Scientist: The target is DsrC, a bacterial sulfur relay protein. Where does the nanobody sit on it?

Colleague: On a mostly helical patch and the loops beside it. The structures and every outcome are computed from a model of the interface, and none is measured.

Scientist: The target sequence is: MQIQSAIDLTTLDVDSEGYLTDATQWTPEIAREIARDAGIELTDKHVEVLQFLRERHFEGTPLTIRRVGKSGVVTIKEFYGLFPGGPLKVSSRIAGIPKPASCV

The starting nanobody is: EVQLVESGGGLVQAGGSLRLSCAASGFTSDDGTWYWYRQAPGKQRVVVASITDSGITMYSNSVKGRFTISRDNAKNTVYLQMNSLKPEDTAVYYCARAWWRGGKPYTHWGQGTQVTVSS

Predicted complex (target, then binder):
Amino acid sequence: MQIQSAIDLTTLDVDSEGYLTDATQWTPEIAREIARDAGIELTDKHVEVLQFLRERHFEGTPLTIRRVGKSGVVTIKEFYGLFPGGPLKVSSRIAGIPKPASCV
Amino acid sequence: EVQLVESGGGLVQAGGSLRLSCAASGFTSDDGTWYWYRQAPGKQRVVVASITDSGITMYSNSVKGRFTISRDNAKNTVYLQMNSLKPEDTAVYYCARAWWRGGKPYTHWGQGTQVTVSS
Repeated sequence: MQIQSAIDLTTLDVDSEGYLTDATQWTPEIAREIARDAGIELTDKHVEVLQFLRERHFEGTPLTIRRVGKSGVVTIKEFYGLFPGGPLKVSSRIAGIPKPASCV
Repeated sequence: EVQLVESGGGLVQAGGSLRLSCAASGFTSDDGTWYWYRQAPGKQRVVVASITDSGITMYSNSVKGRFTISRDNAKNTVYLQMNSLKPEDTAVYYCARAWWRGGKPYTHWGQGTQVTVSS
């Protein structure tokens, strides 16, 4: 019987901009807490985007707003709606991957 | 009822090897990510290794090159092969499985298995 996560998320190692410093420590519970800190309640579509971002990151594929829009997961318009306030930066933070080199 | 049962822990000399197993039962889906965590005395539980449902593996820097996570879907079992063990690898090792439903995370934990590495 599992009733609650045992992970204490207040001890996360994040940089000064709130990006997780070790992507291997990322879990779904951590993603939810970072999203809540950013004012976002995750949905299945958010999760699809987060999974896409993480998979591309670990493959070594550079991330851009254009690549997300061409992913088949979301349109660019949907991406902005899901992650307001700079969608690639916000989504990368929630996905526990490094700050993107480009906002485009 | 879902269960995760770890086995394969024990006492081993530094430089030795152990293979941990985590057998799952009662899950209605095979999606999600498998994790191995460890918790040393007085320390927080940390991720050691993970493998996604698409087969992407990840390792903490402290174990990379020494530990290998793998899965056998037919047996619904995940393994952690631990080589070149060091005293600092001494911990309780936990298997966990995490998945998403409706945007919400769910995690089920095993009971843990003790690994002790003597110098």

Both are numbered sequentially, without an antibody numbering scheme. What touches what at the start?

Colleague: In the binder's CDR3, W100 lies against target W26, P28, A31, L42 and V47, while binder G102 and G103 make backbone hydrogen bonds to target D44. Binder A98, P105 and T107 gather around target P28 and E29. CDR1 meets target T27, CDR2 reaches target E55 and F58, and the framework adds contacts such as target Q25. Each trial is compared with the current lead, initially this design.

Scientist: Does G102Y, in CDR3, weaken or strengthen the association?

Colleague: It is predicted to weaken it greatly. The backbone hydrogen bond to target D44 disappears, and the tyrosine only grazes target E41. The pose shifts, and binder V47 loses its hydrogen bond to target Q25. A large ring probably does not fit this part of the loop.

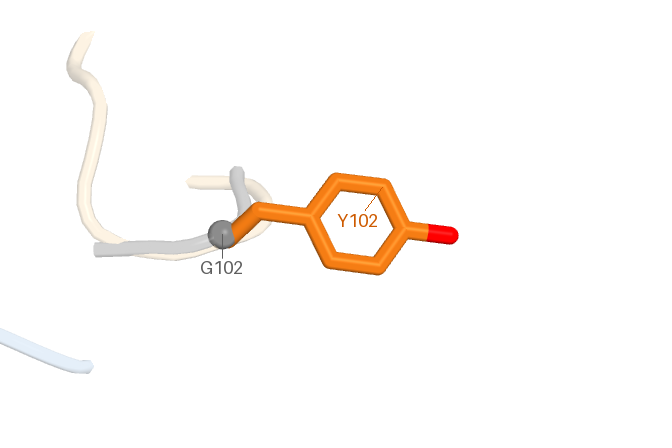
G102Y, with the earlier binder laid onto the new pose, shows the old side chain in gray and the new in orange, with no target residue (blue in other close-ups) near enough to draw. Throughout, dashed lines are the polar contacts of just the one model drawn; the description keeps to bonds found in a majority of the models.

Scientist: Is G102A with G103L expected to enhance or reduce affinity?

Colleague: It is expected to reduce it sharply. Both glycines bond to target D44 through their backbones in the lead, whereas the variant cannot be placed reliably on the target. Added side chains may crowd or reshape the loop, but the two effects cannot be separated.

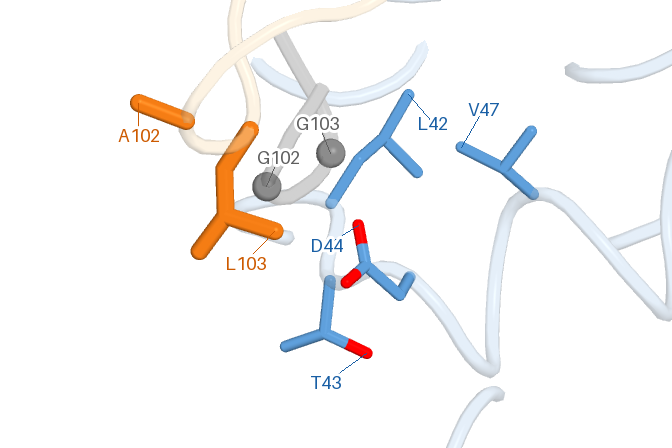
G102A and G103L are shown with target L42, T43, D44 and V47.

Scientist: What verdict would you give Y35V with W100M?

Colleague: Very unfavourable; predicted binding falls steeply. In the lead, Y35 of CDR1 rests on target T27, and binder W100 covers the nonpolar patch around target P28. The variant has no dependable pose. Removing both rings plausibly takes away too much packing surface.

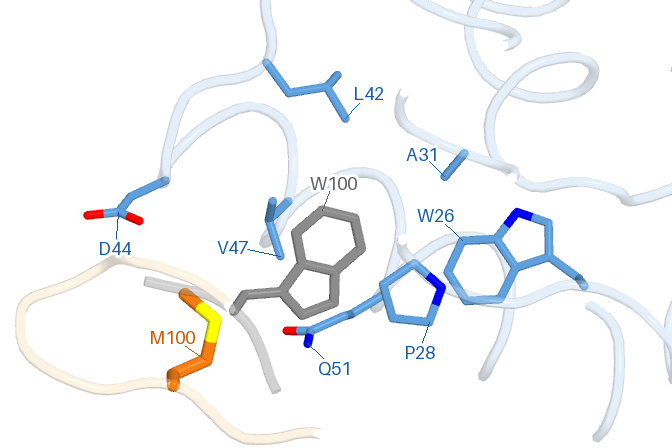
W100M, laid onto the earlier pose, appears with target residues including W26, P28, A31, L42 and V47.

Scientist: What does P105I, in CDR3, do to affinity?

Colleague: It lowers the predicted affinity. Isoleucine touches target P28, E29 and R32 just as proline does. Elsewhere, binder W100 loses target A31, and binder D53 gains a hydrogen bond to target Q51 but nears the like charge of target E55. Proline's value may lie in holding the loop's shape.

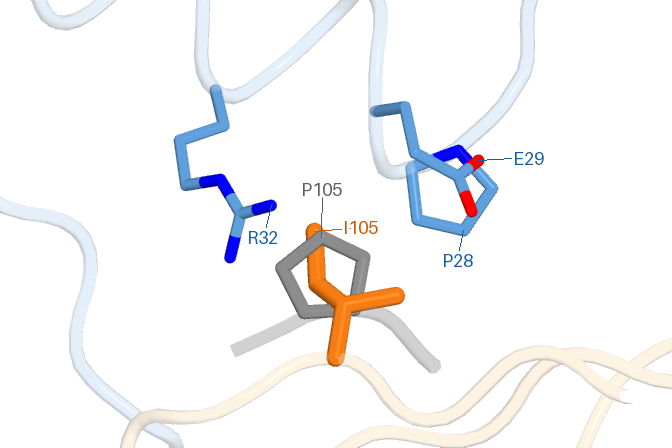
P105I is shown beside target P28, E29 and R32.

Scientist: Does Y35T with W100V weaken or strengthen the association?

Colleague: It weakens it severely in the model. The lead's rings meet target T27 and the patch around target P28, but with these replacements no trustworthy arrangement emerges. Short, branched side chains probably cannot reach across the same space.

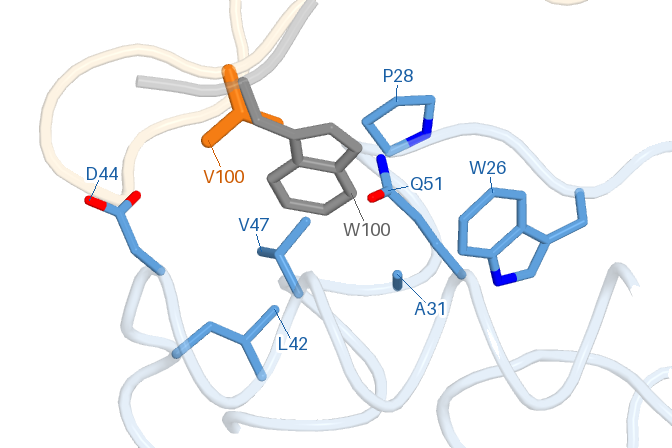
W100V, laid onto the earlier pose, appears with target residues including W26, P28, A31, L42 and V47.

Scientist: Would G102S with G103A be affinity-enhancing or affinity-reducing?

Colleague: It is expected to be strongly reducing. The pose becomes uncertain, so the backbone bonds to target D44 can no longer be counted on. These side chains are small, which suggests that at least one position needs glycine's backbone freedom or its very close approach.

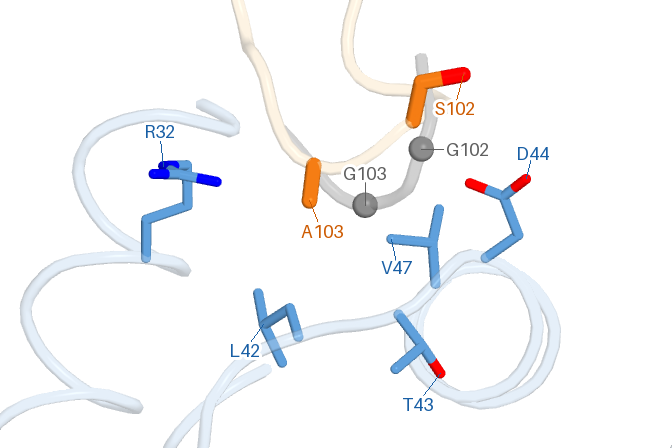
G102S and G103A are shown with target R32, L42, T43, D44 and V47.

Scientist: What is your verdict on K104L with Y106F, both in CDR3?

Colleague: Favourable; predicted binding goes up, and both changes enter the current lead. The lysine sits near target R32, positive beside positive, while the neutral leucine only brushes it. Binder residue 106 hardly meets target E29 with either ring. Relief of repulsion is a likely explanation, though neither change is tested alone.

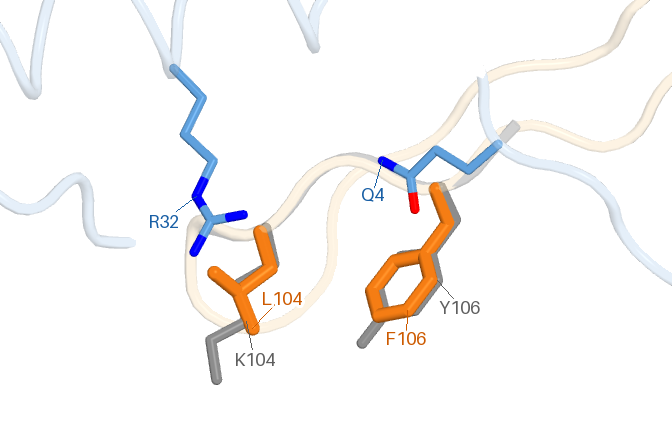
K104L and Y106F are shown with target Q4 and R32.

Scientist: What does M58V, in CDR2, do to affinity?

Colleague: It raises the computed affinity and is carried forward. Methionine lies against target F58; valine keeps that contact and adds target T24. A compact, less flexible hydrophobic side chain seems to sit more neatly between the two.

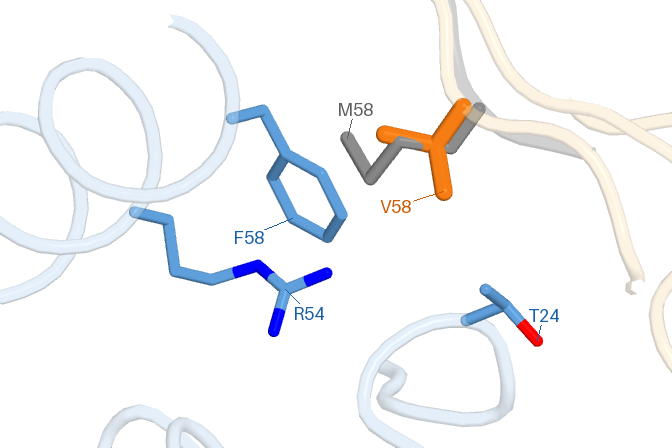
M58V is shown among target T24, R54 and F58.

Scientist: Does G102D weaken or strengthen the association?

Colleague: Neither, by prediction, so the lead keeps glycine. Aspartate retains the backbone hydrogen bond to target D44, although it puts another negative charge nearby. Glycine is therefore not essential at binder position 102. Set beside the tyrosine result, this suggests that a side chain is tolerated if the backbone can stay in place.

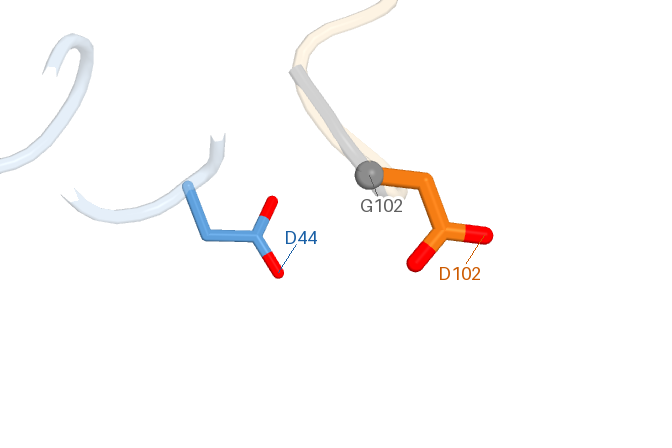
G102D is shown next to target D44.

Scientist: Is Y35E with P105N expected to enhance or reduce affinity?

Colleague: It is expected to reduce it greatly. In the current lead, both original residues touch target P28, and the proline also meets target E29 and R32. The variant finds no convincing placement. Polar side chains probably replace that ring packing poorly.

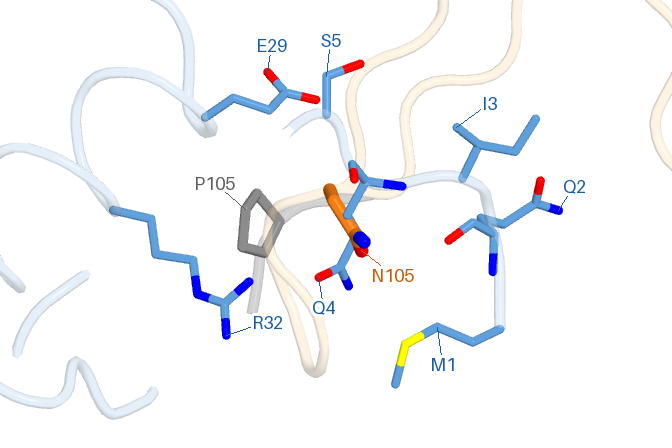
P105N, laid onto the earlier pose, appears with target M1 through S5, E29 and R32.

Scientist: How would you judge W100L with P105F?

Colleague: Very unfavourable; modelled binding drops a long way. Leucine keeps target L42 and V47 and picks up target R32, but gives up target W26, P28 and A31. Phenylalanine keeps the proline's partners. Hydrogen bonds from binder G103 to target D44 and binder T107 to target E29 also go. The loop appears to sit less well, though either change could be responsible.

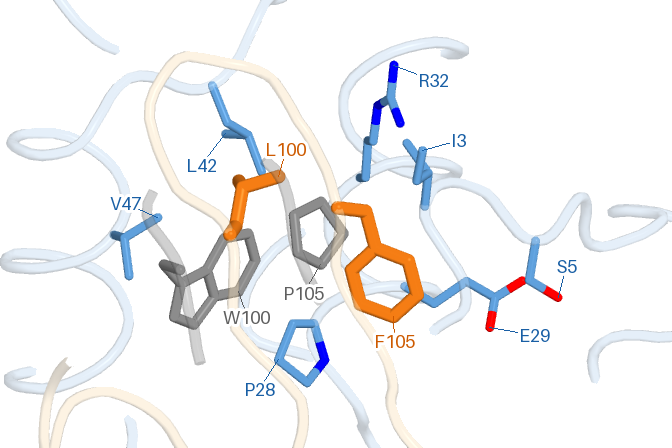
W100L and P105F are shown with target residues including P28, E29, R32, L42 and V47.

Scientist: What does Y35L with P105D do to affinity?

Colleague: It lowers predicted affinity drastically. The lead's packing around target P28 gives way to a pose too uncertain to read. Aspartate could be repelled by target E29 and loosen the loop, while leucine lacks tyrosine's flat face and hydroxyl, but those are inferences from chemistry alone.

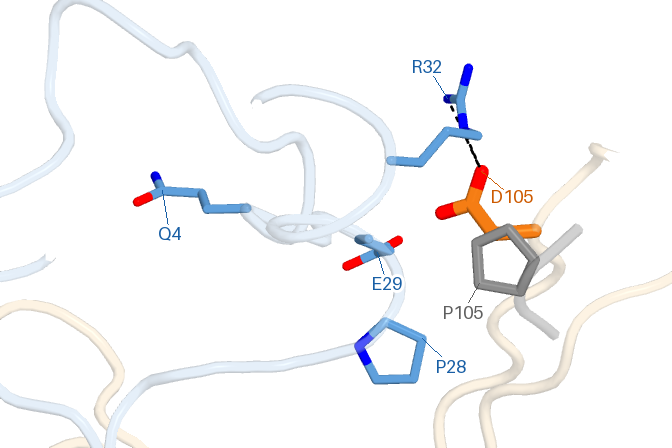
P105D is shown with target Q4, P28, E29 and R32.

Scientist: Does Y59F, in CDR2, weaken or strengthen the association?

Colleague: It is predicted to do neither, and the lead keeps tyrosine. Either ring only skims target T24, so the hydroxyl seems to contribute little at this edge of the interface.

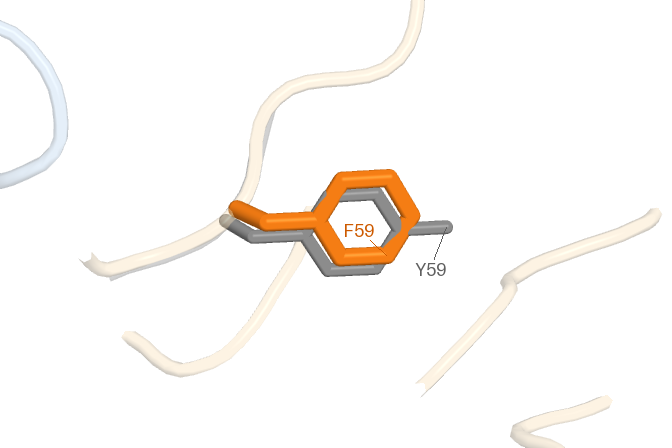
Y59F is shown with no target residue near enough to draw.

Scientist: Is A98Y with G103I, both in CDR3, likely to enhance or reduce affinity?

Colleague: It is expected to reduce it. Tyrosine keeps alanine's contact with target P28 and adds packing and a hydrogen bond to target E29. Isoleucine, however, loses the backbone bond to target D44 and scarcely reaches target R32. Binder W100 loses target A31, binder P105 loses target P28, and binder T107 loses its bond to target E29. The extra bulk seems to unsettle the loop, outweighing the new contacts.

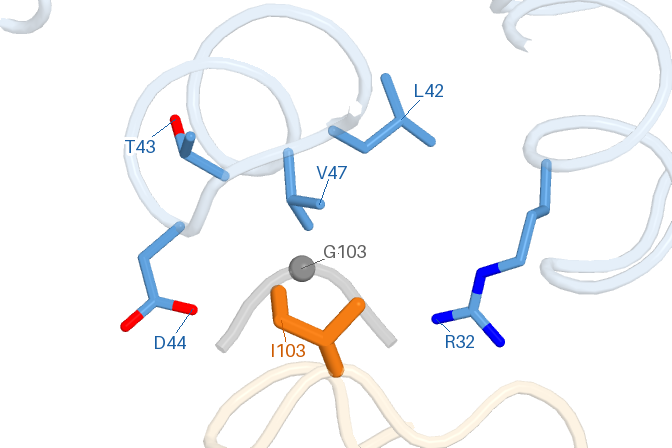
G103I is shown with target R32, L42, T43, D44 and V47.

Scientist: What verdict would you give T33Y, in CDR1, with W100F?

Colleague: Favourable; computed binding goes up, and both join the current lead. Threonine has no steady target contact, whereas tyrosine lies against target W26 and P28 and hydrogen bonds to target Q51. Phenylalanine keeps target W26, P28, A31 and V47, losing target L42, and the bond from binder G103 to target D44 goes too. The smaller ring may leave room for the tyrosine to share the patch, but the credit belongs to the pair.

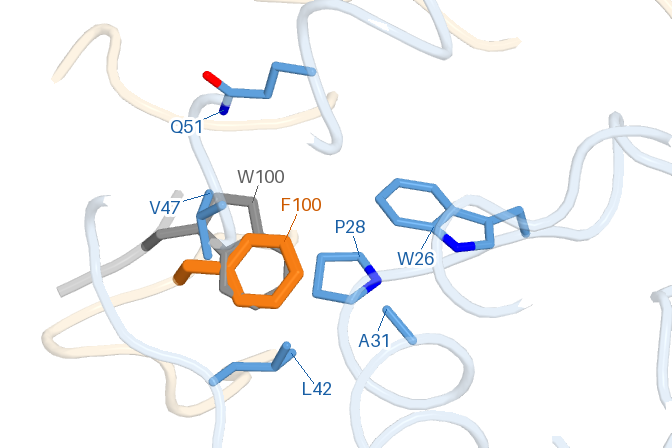
W100F is shown with target W26, P28, A31, L42, V47 and Q51.

Scientist: What does T107Y, in CDR3, do to affinity?

Colleague: It lowers it in the prediction. Threonine hydrogen bonds to target E29. Tyrosine bonds to target T27 instead and leans on both residues. The short hydroxyl's bond to a charged carboxylate may be worth more than the added surface.

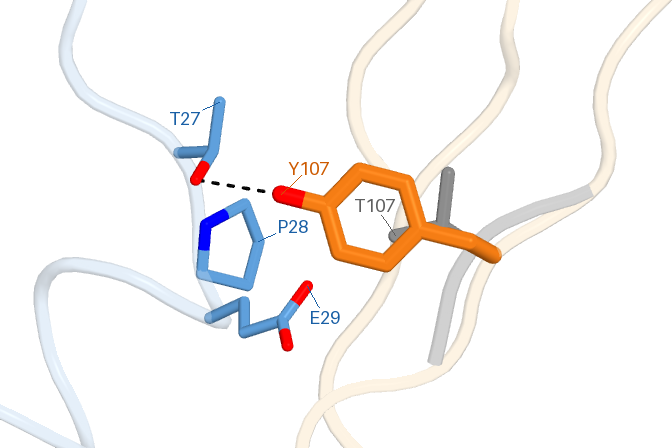
T107Y is shown beside target T27, P28 and E29.

Scientist: Does S54R, in CDR2, with F100D weaken or strengthen the association?

Colleague: It weakens the modelled association. Arginine turns serine's hydrogen bond with target E55 into a salt bridge, but aspartate leaves the nonpolar patch and only grazes target D44. The pose shifts, binder Y33 comes off target W26 and P28, and binder Y35 loses its hydrogen bond to the backbone of target W26. The salt bridge probably cannot repay the lost aromatic packing.

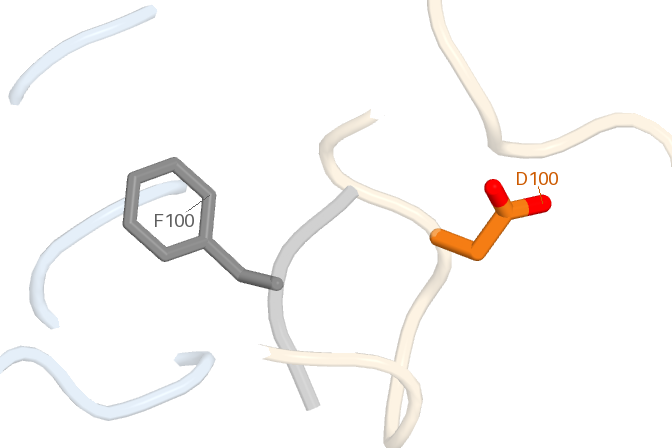
F100D is shown with the earlier binder laid onto the new pose and no target residue near enough to draw.

Scientist: Is V58I with F100W expected to enhance or reduce affinity?

Colleague: It is expected to reduce it. Isoleucine touches target T24 and F58, as valine does. Tryptophan regains target L42, and binder G103 bonds to target D44 again, so the contacts do not explain the decline. Crowding at either position is possible, including between the tryptophan and binder Y33.

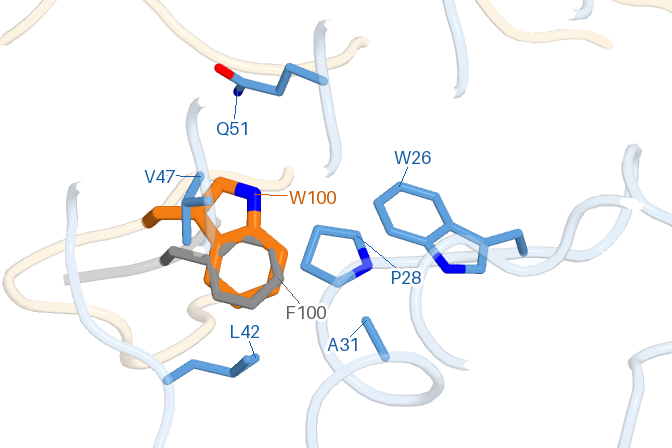
F100W is shown with target W26, P28, A31, L42, V47 and Q51.

Scientist: What is your verdict on I56A, in CDR2, with A98G?

Colleague: Very unfavourable; predicted binding falls heavily. Isoleucine spans target E55 and F58, while alanine reaches only the latter. At binder position 98, glycine nearly loses touch with target P28. Binder Y33 also leaves target P28, though it gains a hydrogen bond to target R54, and binder W99 picks up target W26 and V47. Trimming both side chains seems to remove support that these new contacts cannot replace.

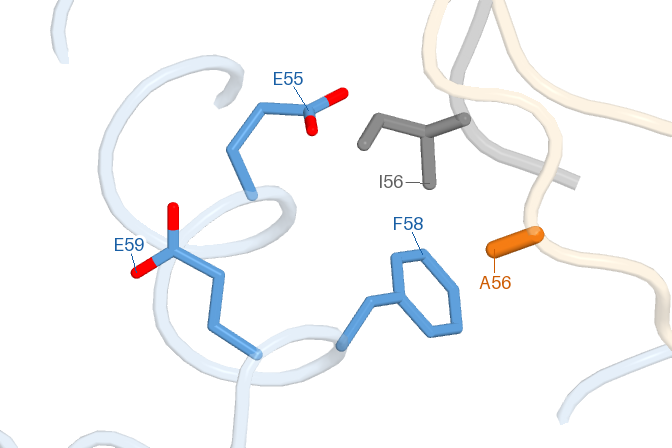
I56A is shown with target E55, F58 and E59.

Scientist: Which design comes out best overall?

Colleague: The one carrying T33Y, M58V, W100F, K104L and Y106F. It is predicted to bind far better than the start, and its interface is modelled with confidence.

Its sequence is: EVQLVESGGGLVQAGGSLRLSCAASGFTSDDGYWYWYRQAPGKQRVVVASITDSGITVYSNSVKGRFTISRDNAKNTVYLQMNSLKPEDTAVYYCARAWFRGGLPFTHWGQGTQVTVSS

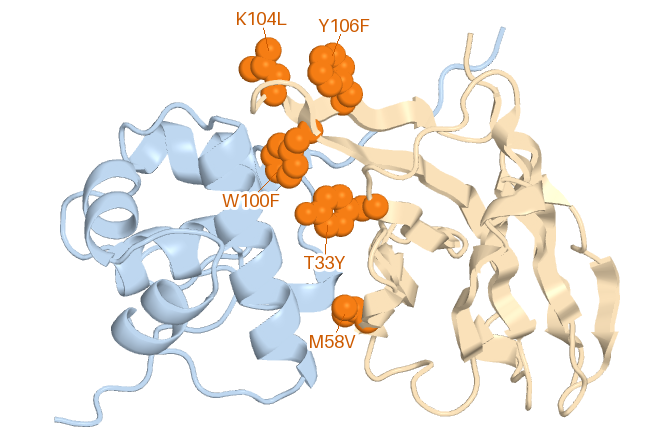
The whole final complex shows the target in pale blue and the binder in pale orange, with side chains that differ from the start as orange spheres.

Scientist: So what does this target want from a binder?

Colleague: The predictions favour aromatic cover for the nonpolar patch formed by target W26, P28, A31 and V47. Binder F100 and Y33 provide it together, with the tyrosine also bonding to target Q51. Alongside, binder Y35 rests on target T27 and bonds to the backbone of target W26, although its contribution is never isolated.

In the rest of the binder's CDR3, they favour a small alanine at 98 and proline at 105 against target P28, threonine at 107 for target E29, and a backbone at 102 that reaches target D44. Glycine is the safest choice at binder position 103, even without its hydrogen bond. Neutral L104, paired with F106, is preferred to a positive charge near target R32. In CDR2, they favour hydrophobic I56 and V58 against target F58, with binder S54 offering a hydrogen bond to target E55.

They argue against a bulky ring at binder position 102, enlarging 98 and 103 together, trimming 56 and 98 together, or replacing the proline. Every variant without a ring at binder position 35 or 100 also fares worse, always alongside another change. New contacts appear to help predicted binding only while the packing around target W26 and P28 stays intact.